Client: My target is bacterial 5-carboxymethyl-2-hydroxymuconate isomerase: MPHIVLENINSTKAAFDAVQPFANKIDGGILKVVDKYINASEQSALIESLAIENGVNQNFFVQLSQKKSSLTVRLFPLTDPEKTNGVKLIMATIAKQIKNTDSTIEYGKNNLEDFLIH

My starting design is a 64-residue minibinder: MTNDEKFRALLERLIKDYEAQLDRYERAARGEYDGIPTDVAARKAAYVRENLAEGREYLEERRQ

Where does it sit?

Consultant: Across the target's strands around Y37, L46 and F61, and its loop from F76 to D80. Binder helix 1 supplies hydrophobic F7, L10, L11 and L14; helix 2 adds polar contacts through Y47, N51, E54 and Y58. Every structure and outcome here is computed, not measured. Each mutant is compared with the parent, the best design so far.

Client: Does F7→S + Y47→R make the binder stick better?

Consultant: No, predicted binding is far worse. Binder F7 nestles among target Y37, I38, N39, A45 and L46, while binder Y47 hydrogen-bonds to target D80. The mutant cannot be placed reliably. Little serine probably leaves that patch unfilled, though either substitution could be responsible.

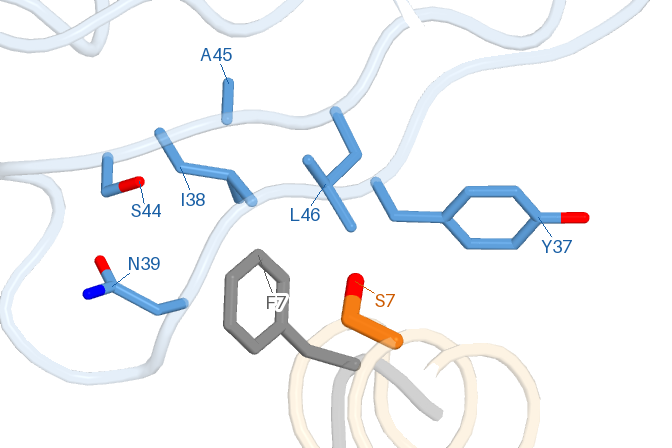
F7→S beside target Y37, I38 and L46, with the old side chain gray, the new orange and target residues blue. The close-ups each come from a single predicted structure, whose polar contacts are dashed; the discussion ignores those that don't recur across predictions.

Client: If the parent acquires N3→D + L52→V, which way does binding move?

Consultant: Downward, in the prediction. Binder N3 rests against target I38, and binder L52 grazes target L78. With the mutant's placement uncertain, the contacts don't reveal which change hurts.

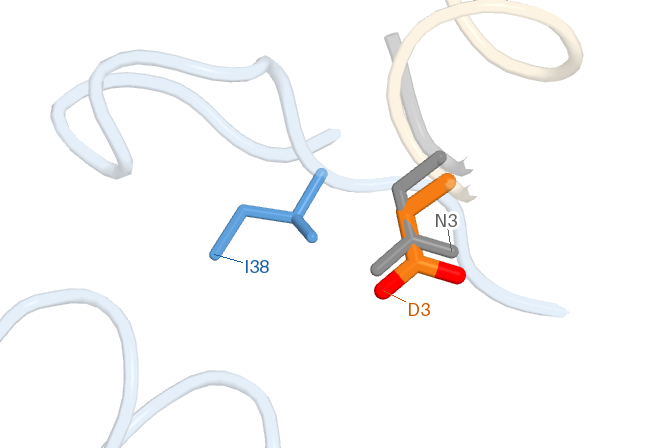
N3→D beside target I38.

Client: Would ordering N51→Q + E54→L give me a better binder?

Consultant: No, a worse one is expected, with no dependable docking. Binder N51 hydrogen-bonds to the target's P77 backbone, and binder E54 forms a salt bridge with target R74. Glutamine may overreach, and leucine cannot pair charges.

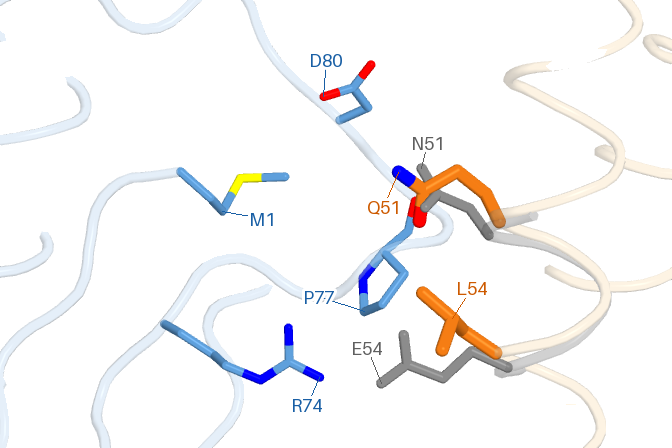
N51→Q + E54→L near target R74, P77 and D80.

Client: Does I15→L + Y18→F improve binding?

Consultant: No, modelled binding falls sharply, and the arrangement becomes uncertain. Binder I15 only brushes target L78; binder Y18 leans on it and hydrogen-bonds to the target's P77 backbone. Phenylalanine lacks the necessary hydroxyl, but that alone need not explain the drop.

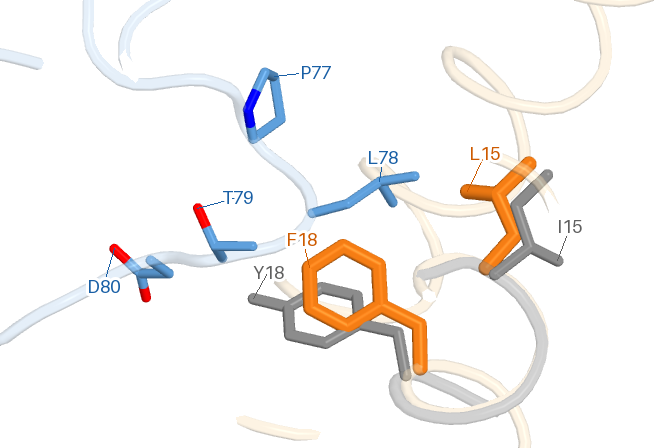
I15→L + Y18→F, overlaid on the parent's pose, near target P77 and L78.

Client: Suppose the parent gains Y18→E + R62→V. Where does binding go?

Consultant: Upward, by prediction, so this becomes the parent. Binder E18 still meets target L78 without the backbone bond, so that bond appears dispensable. Binder V62 skims target N39 and S44, where arginine has no stable partner. Binder Y58 trades its hydrogen bond to target Q63 for contact with target L46. These shifts don't clearly explain the gain.

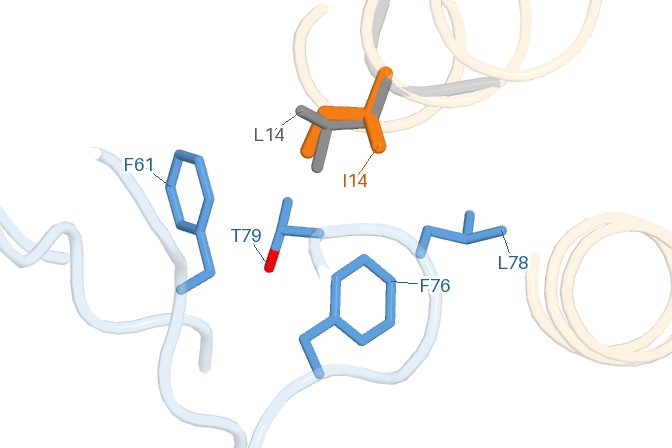
MISPLACED

Client: I need to back up one mutant, to the starting design. Would L14→I alone give a better binder than that?

Consultant: That mutant belongs earlier, so the conversation restarts below in the proper order.

Client: My target is bacterial 5-carboxymethyl-2-hydroxymuconate isomerase, with the sequences above. Against the starting design, which way does L14→I move binding?

Consultant: Downward, by prediction, with no trustworthy placement. Binder L14 fits among target F61, F76, L78 and T79. Isoleucine is equally greasy but branches nearer the backbone, so shape probably matters here.

Client: And Y18→E + R62→V, which follows it?

Consultant: That is the predicted improvement just described, and both its substitutions carry forward.

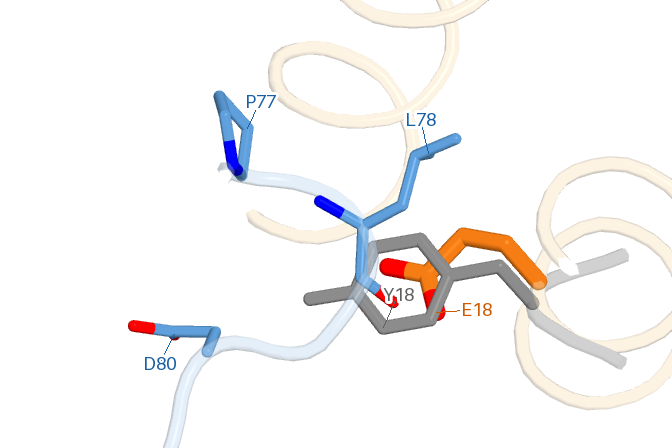
Y18→E near target P77, L78 and D80.

Client: Does K6→R make it stick better?

Consultant: Yes, predicted binding improves, and R6 is kept. Binder K6 hardly reaches target Y37. Arginine lies against that ring, forms a salt bridge with target D35 and hydrogen-bonds to the target's K36 backbone. Its broad, charged tip plausibly serves several partners at once.

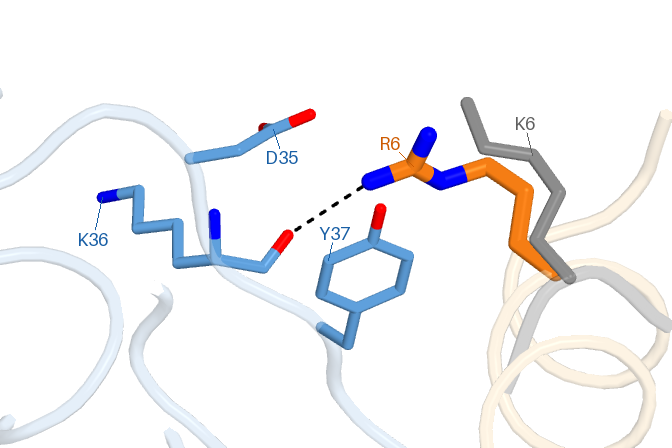
K6→R beside target D35, K36 and Y37.

Client: With F7→M + E12→A, which way would binding move?

Consultant: Upward in the model, making this the parent. Binder M7 touches the same target residues as phenylalanine, and position 12 makes no lasting contact either way. Binder Y58 gains a hydrogen bond to the target's A45 backbone, and the binder's V62 backbone gains one to target N39. Flexible methionine may let the helices settle, or alanine may stabilize helix 1.

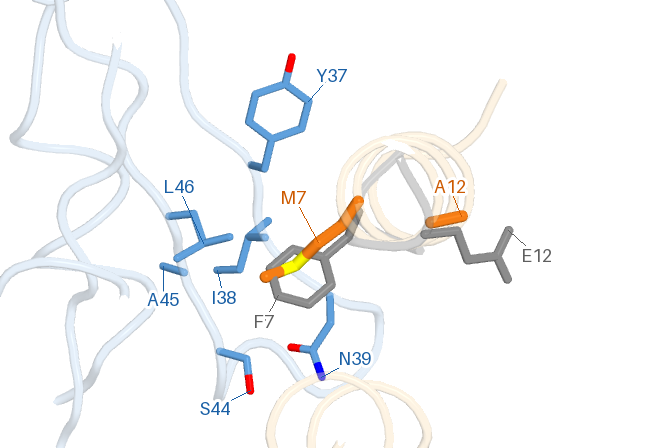
F7→M + E12→A with target Y37, I38, S44 and L46.

Client: Would ordering M7→L + E54→V get me a better binder?

Consultant: No, a worse one is predicted. Binder L7 reaches only target Y37 and F61, abandoning most of methionine's patch, and binder D4 loses target A40. Position 54 touches target P77 either way, so I suspect branched leucine fits poorly.

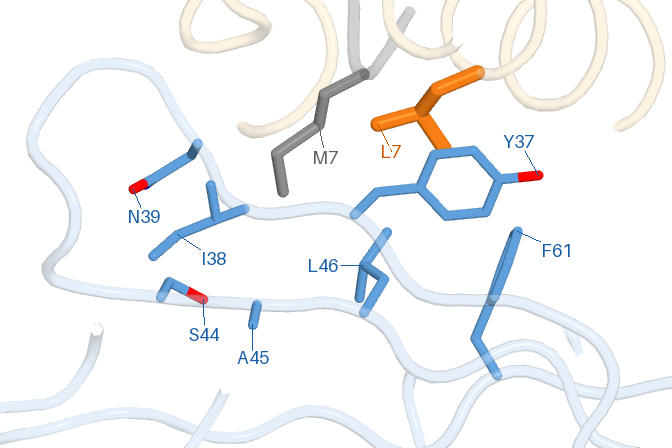
M7→L among target Y37, I38, L46 and F61.

Client: Does R6→T + M7→F tighten binding?

Consultant: No, computed binding is much weaker. Binder T6 keeps target Y37 but loses the bonds to target D35 and K36. Binder F7 covers methionine's patch, though binder Y58 loses its bond to target A45. Both substitutions may contribute.

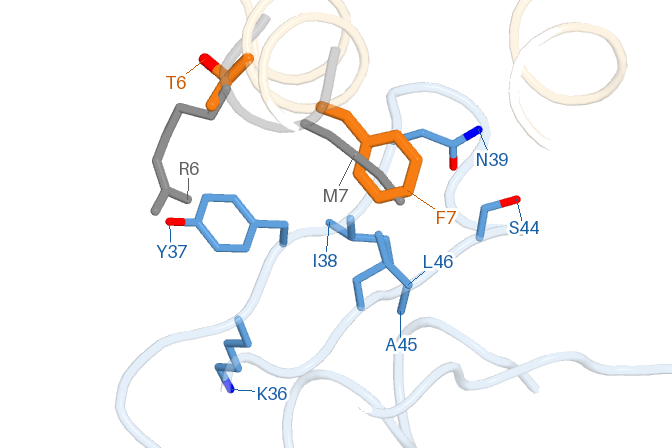
R6→T + M7→F near target K36, Y37 and L46.

Client: If the parent takes R6→M + M7→Y instead?

Consultant: Predicted binding moves steeply downward. Binder Y7 adds a hydrogen bond to target S44, but uncharged M6 forfeits arginine's polar bonds, and binder Y47 leaves target D80. The additions apparently cannot cover the losses.

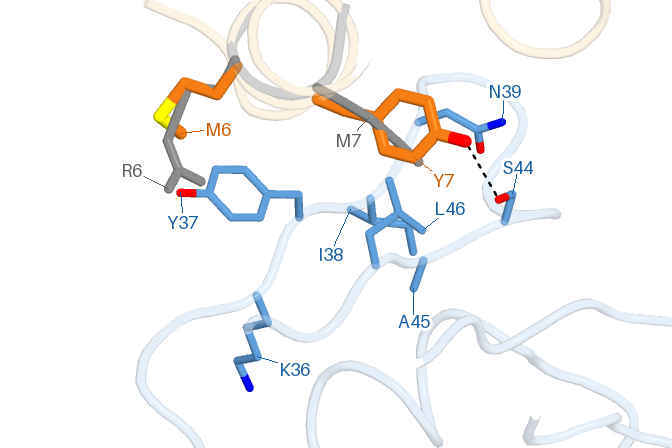
R6→M + M7→Y near target K36, Y37 and S44.

Client: Would N3→W + R6→W be a better binder to order?

Consultant: No, it is expected to be far worse, with no convincing placement. Tryptophan cannot reproduce binder R6's salt bridge to target D35, and two bulky rings may crowd the strand where binder N3 meets target I38.

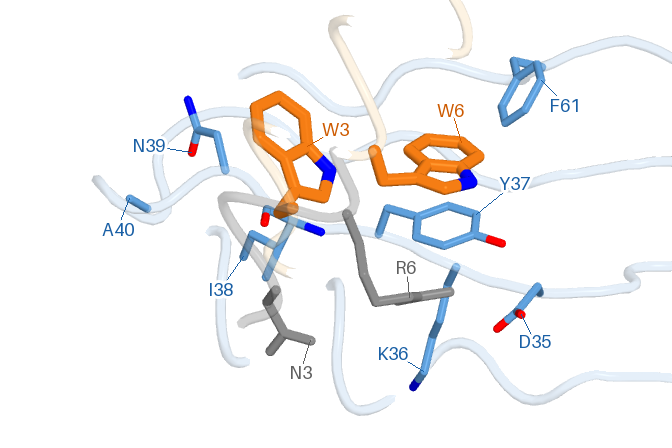
N3→W + R6→W near target D35, Y37 and I38.

Client: Does L11→Y + V62→F help it stick?

Consultant: No, modelled binding is far worse. Binder Y11 keeps target F76 and adds L46; binder F62 adds target I38 but loses the backbone bond to target N39. Binder D4 and Y58 also lose hydrogen bonds, suggesting the larger rings displace the helices.

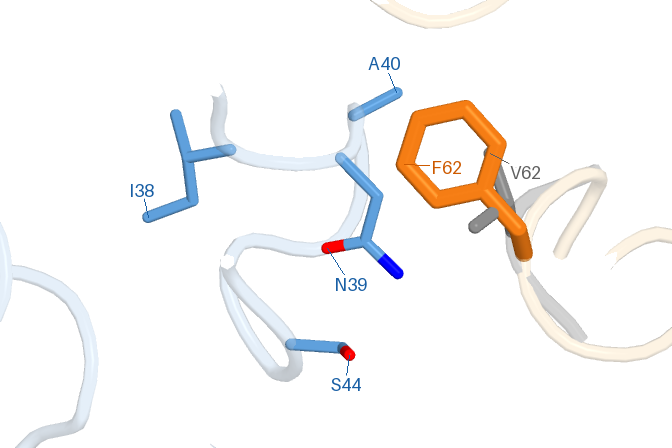
V62→F beside target I38, N39, A40 and S44.

Client: Where would R6→I alone send binding?

Consultant: Downward, by prediction. Isoleucine retains target Y37 but bonds with neither D35 nor the K36 backbone. This single substitution suggests that hydrophobic contact cannot replace arginine's polar bonds.

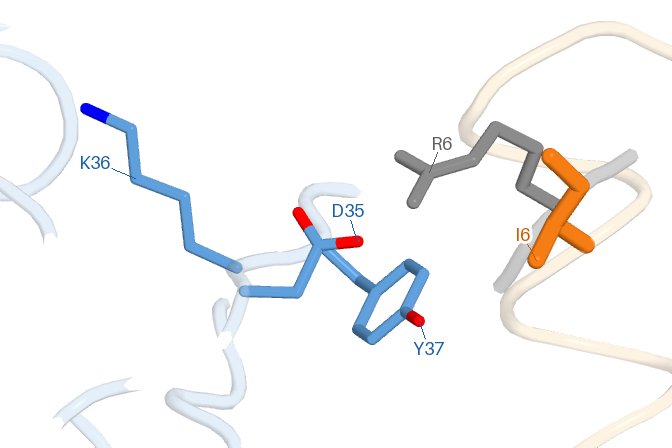
R6→I beside target D35, K36 and Y37.

Client: Would ordering Y47→K give me a better binder?

Consultant: No, an equivalent one is predicted, so the parent stays. Lysine only grazes target D80, losing tyrosine's hydrogen bond. Binder N51 picks up a bond to that aspartate, perhaps compensating.

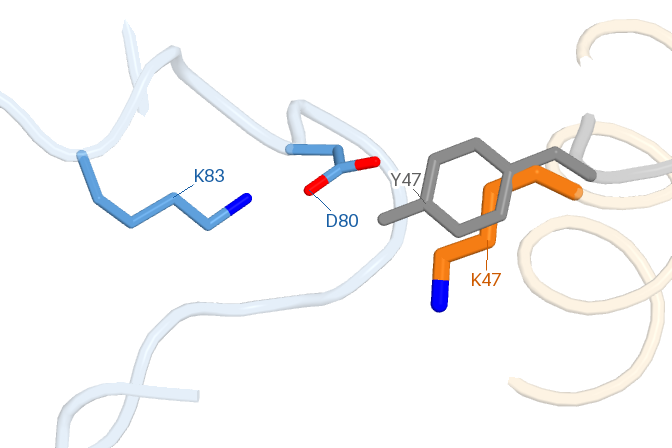
Y47→K near target D80 and K83.

Client: Does N3→R strengthen binding?

Consultant: No, predicted binding drops greatly. Binder R3 leaves target I38 and merely brushes K36. Binder D4 and R6 lose their bonds to the target's backbone, so the long side chain may unseat this end of helix 1.

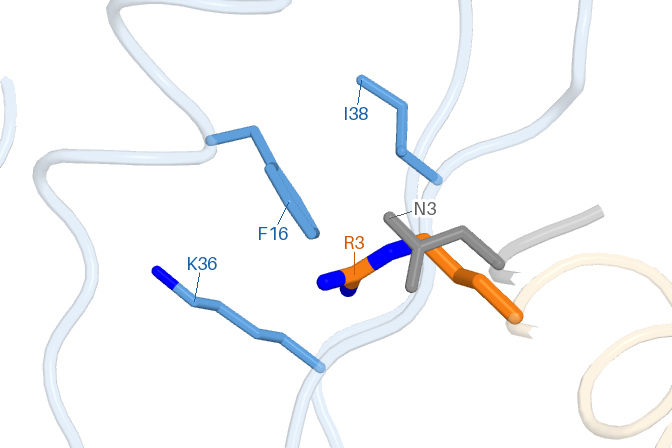
N3→R near target F16, K36 and I38.

Client: Which design is best overall?

Consultant: The one carrying K6→R + F7→M + E12→A + Y18→E + R62→V, predicted to bind far better than the start, with a confidently modelled interface: MTNDERMRALLARLIKDEEAQLDRYERAARGEYDGIPTDVAARKAAYVRENLAEGREYLEEVRQ

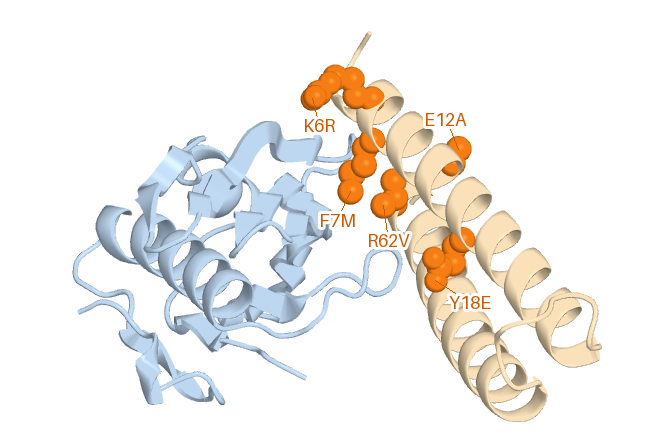
The whole final complex, target pale blue and binder pale orange, with side chains that differ from the start as orange spheres.

Client: What does this target want from a binder?

Consultant: The predictions favor arginine at binder position 6, facing target D35, K36 and Y37, and methionine at 7, spanning the patch around target Y37 and L46. Compact binder N3 and D4 hold target I38 and A40. Binder L10, L11 and L14 cover the hydrophobic surface around target F61 and F76, with leucine preferred over isoleucine at 14. On helix 2, binder N51, Y58 and the V62 backbone supply hydrogen bonds, while position 47 tolerates lysine. The predictions disfavor replacing R6 or putting arginine at 3. Judging from paired substitutions only, they also disfavor serine, leucine or tyrosine at 7, and aromatic rings at 11 and 62.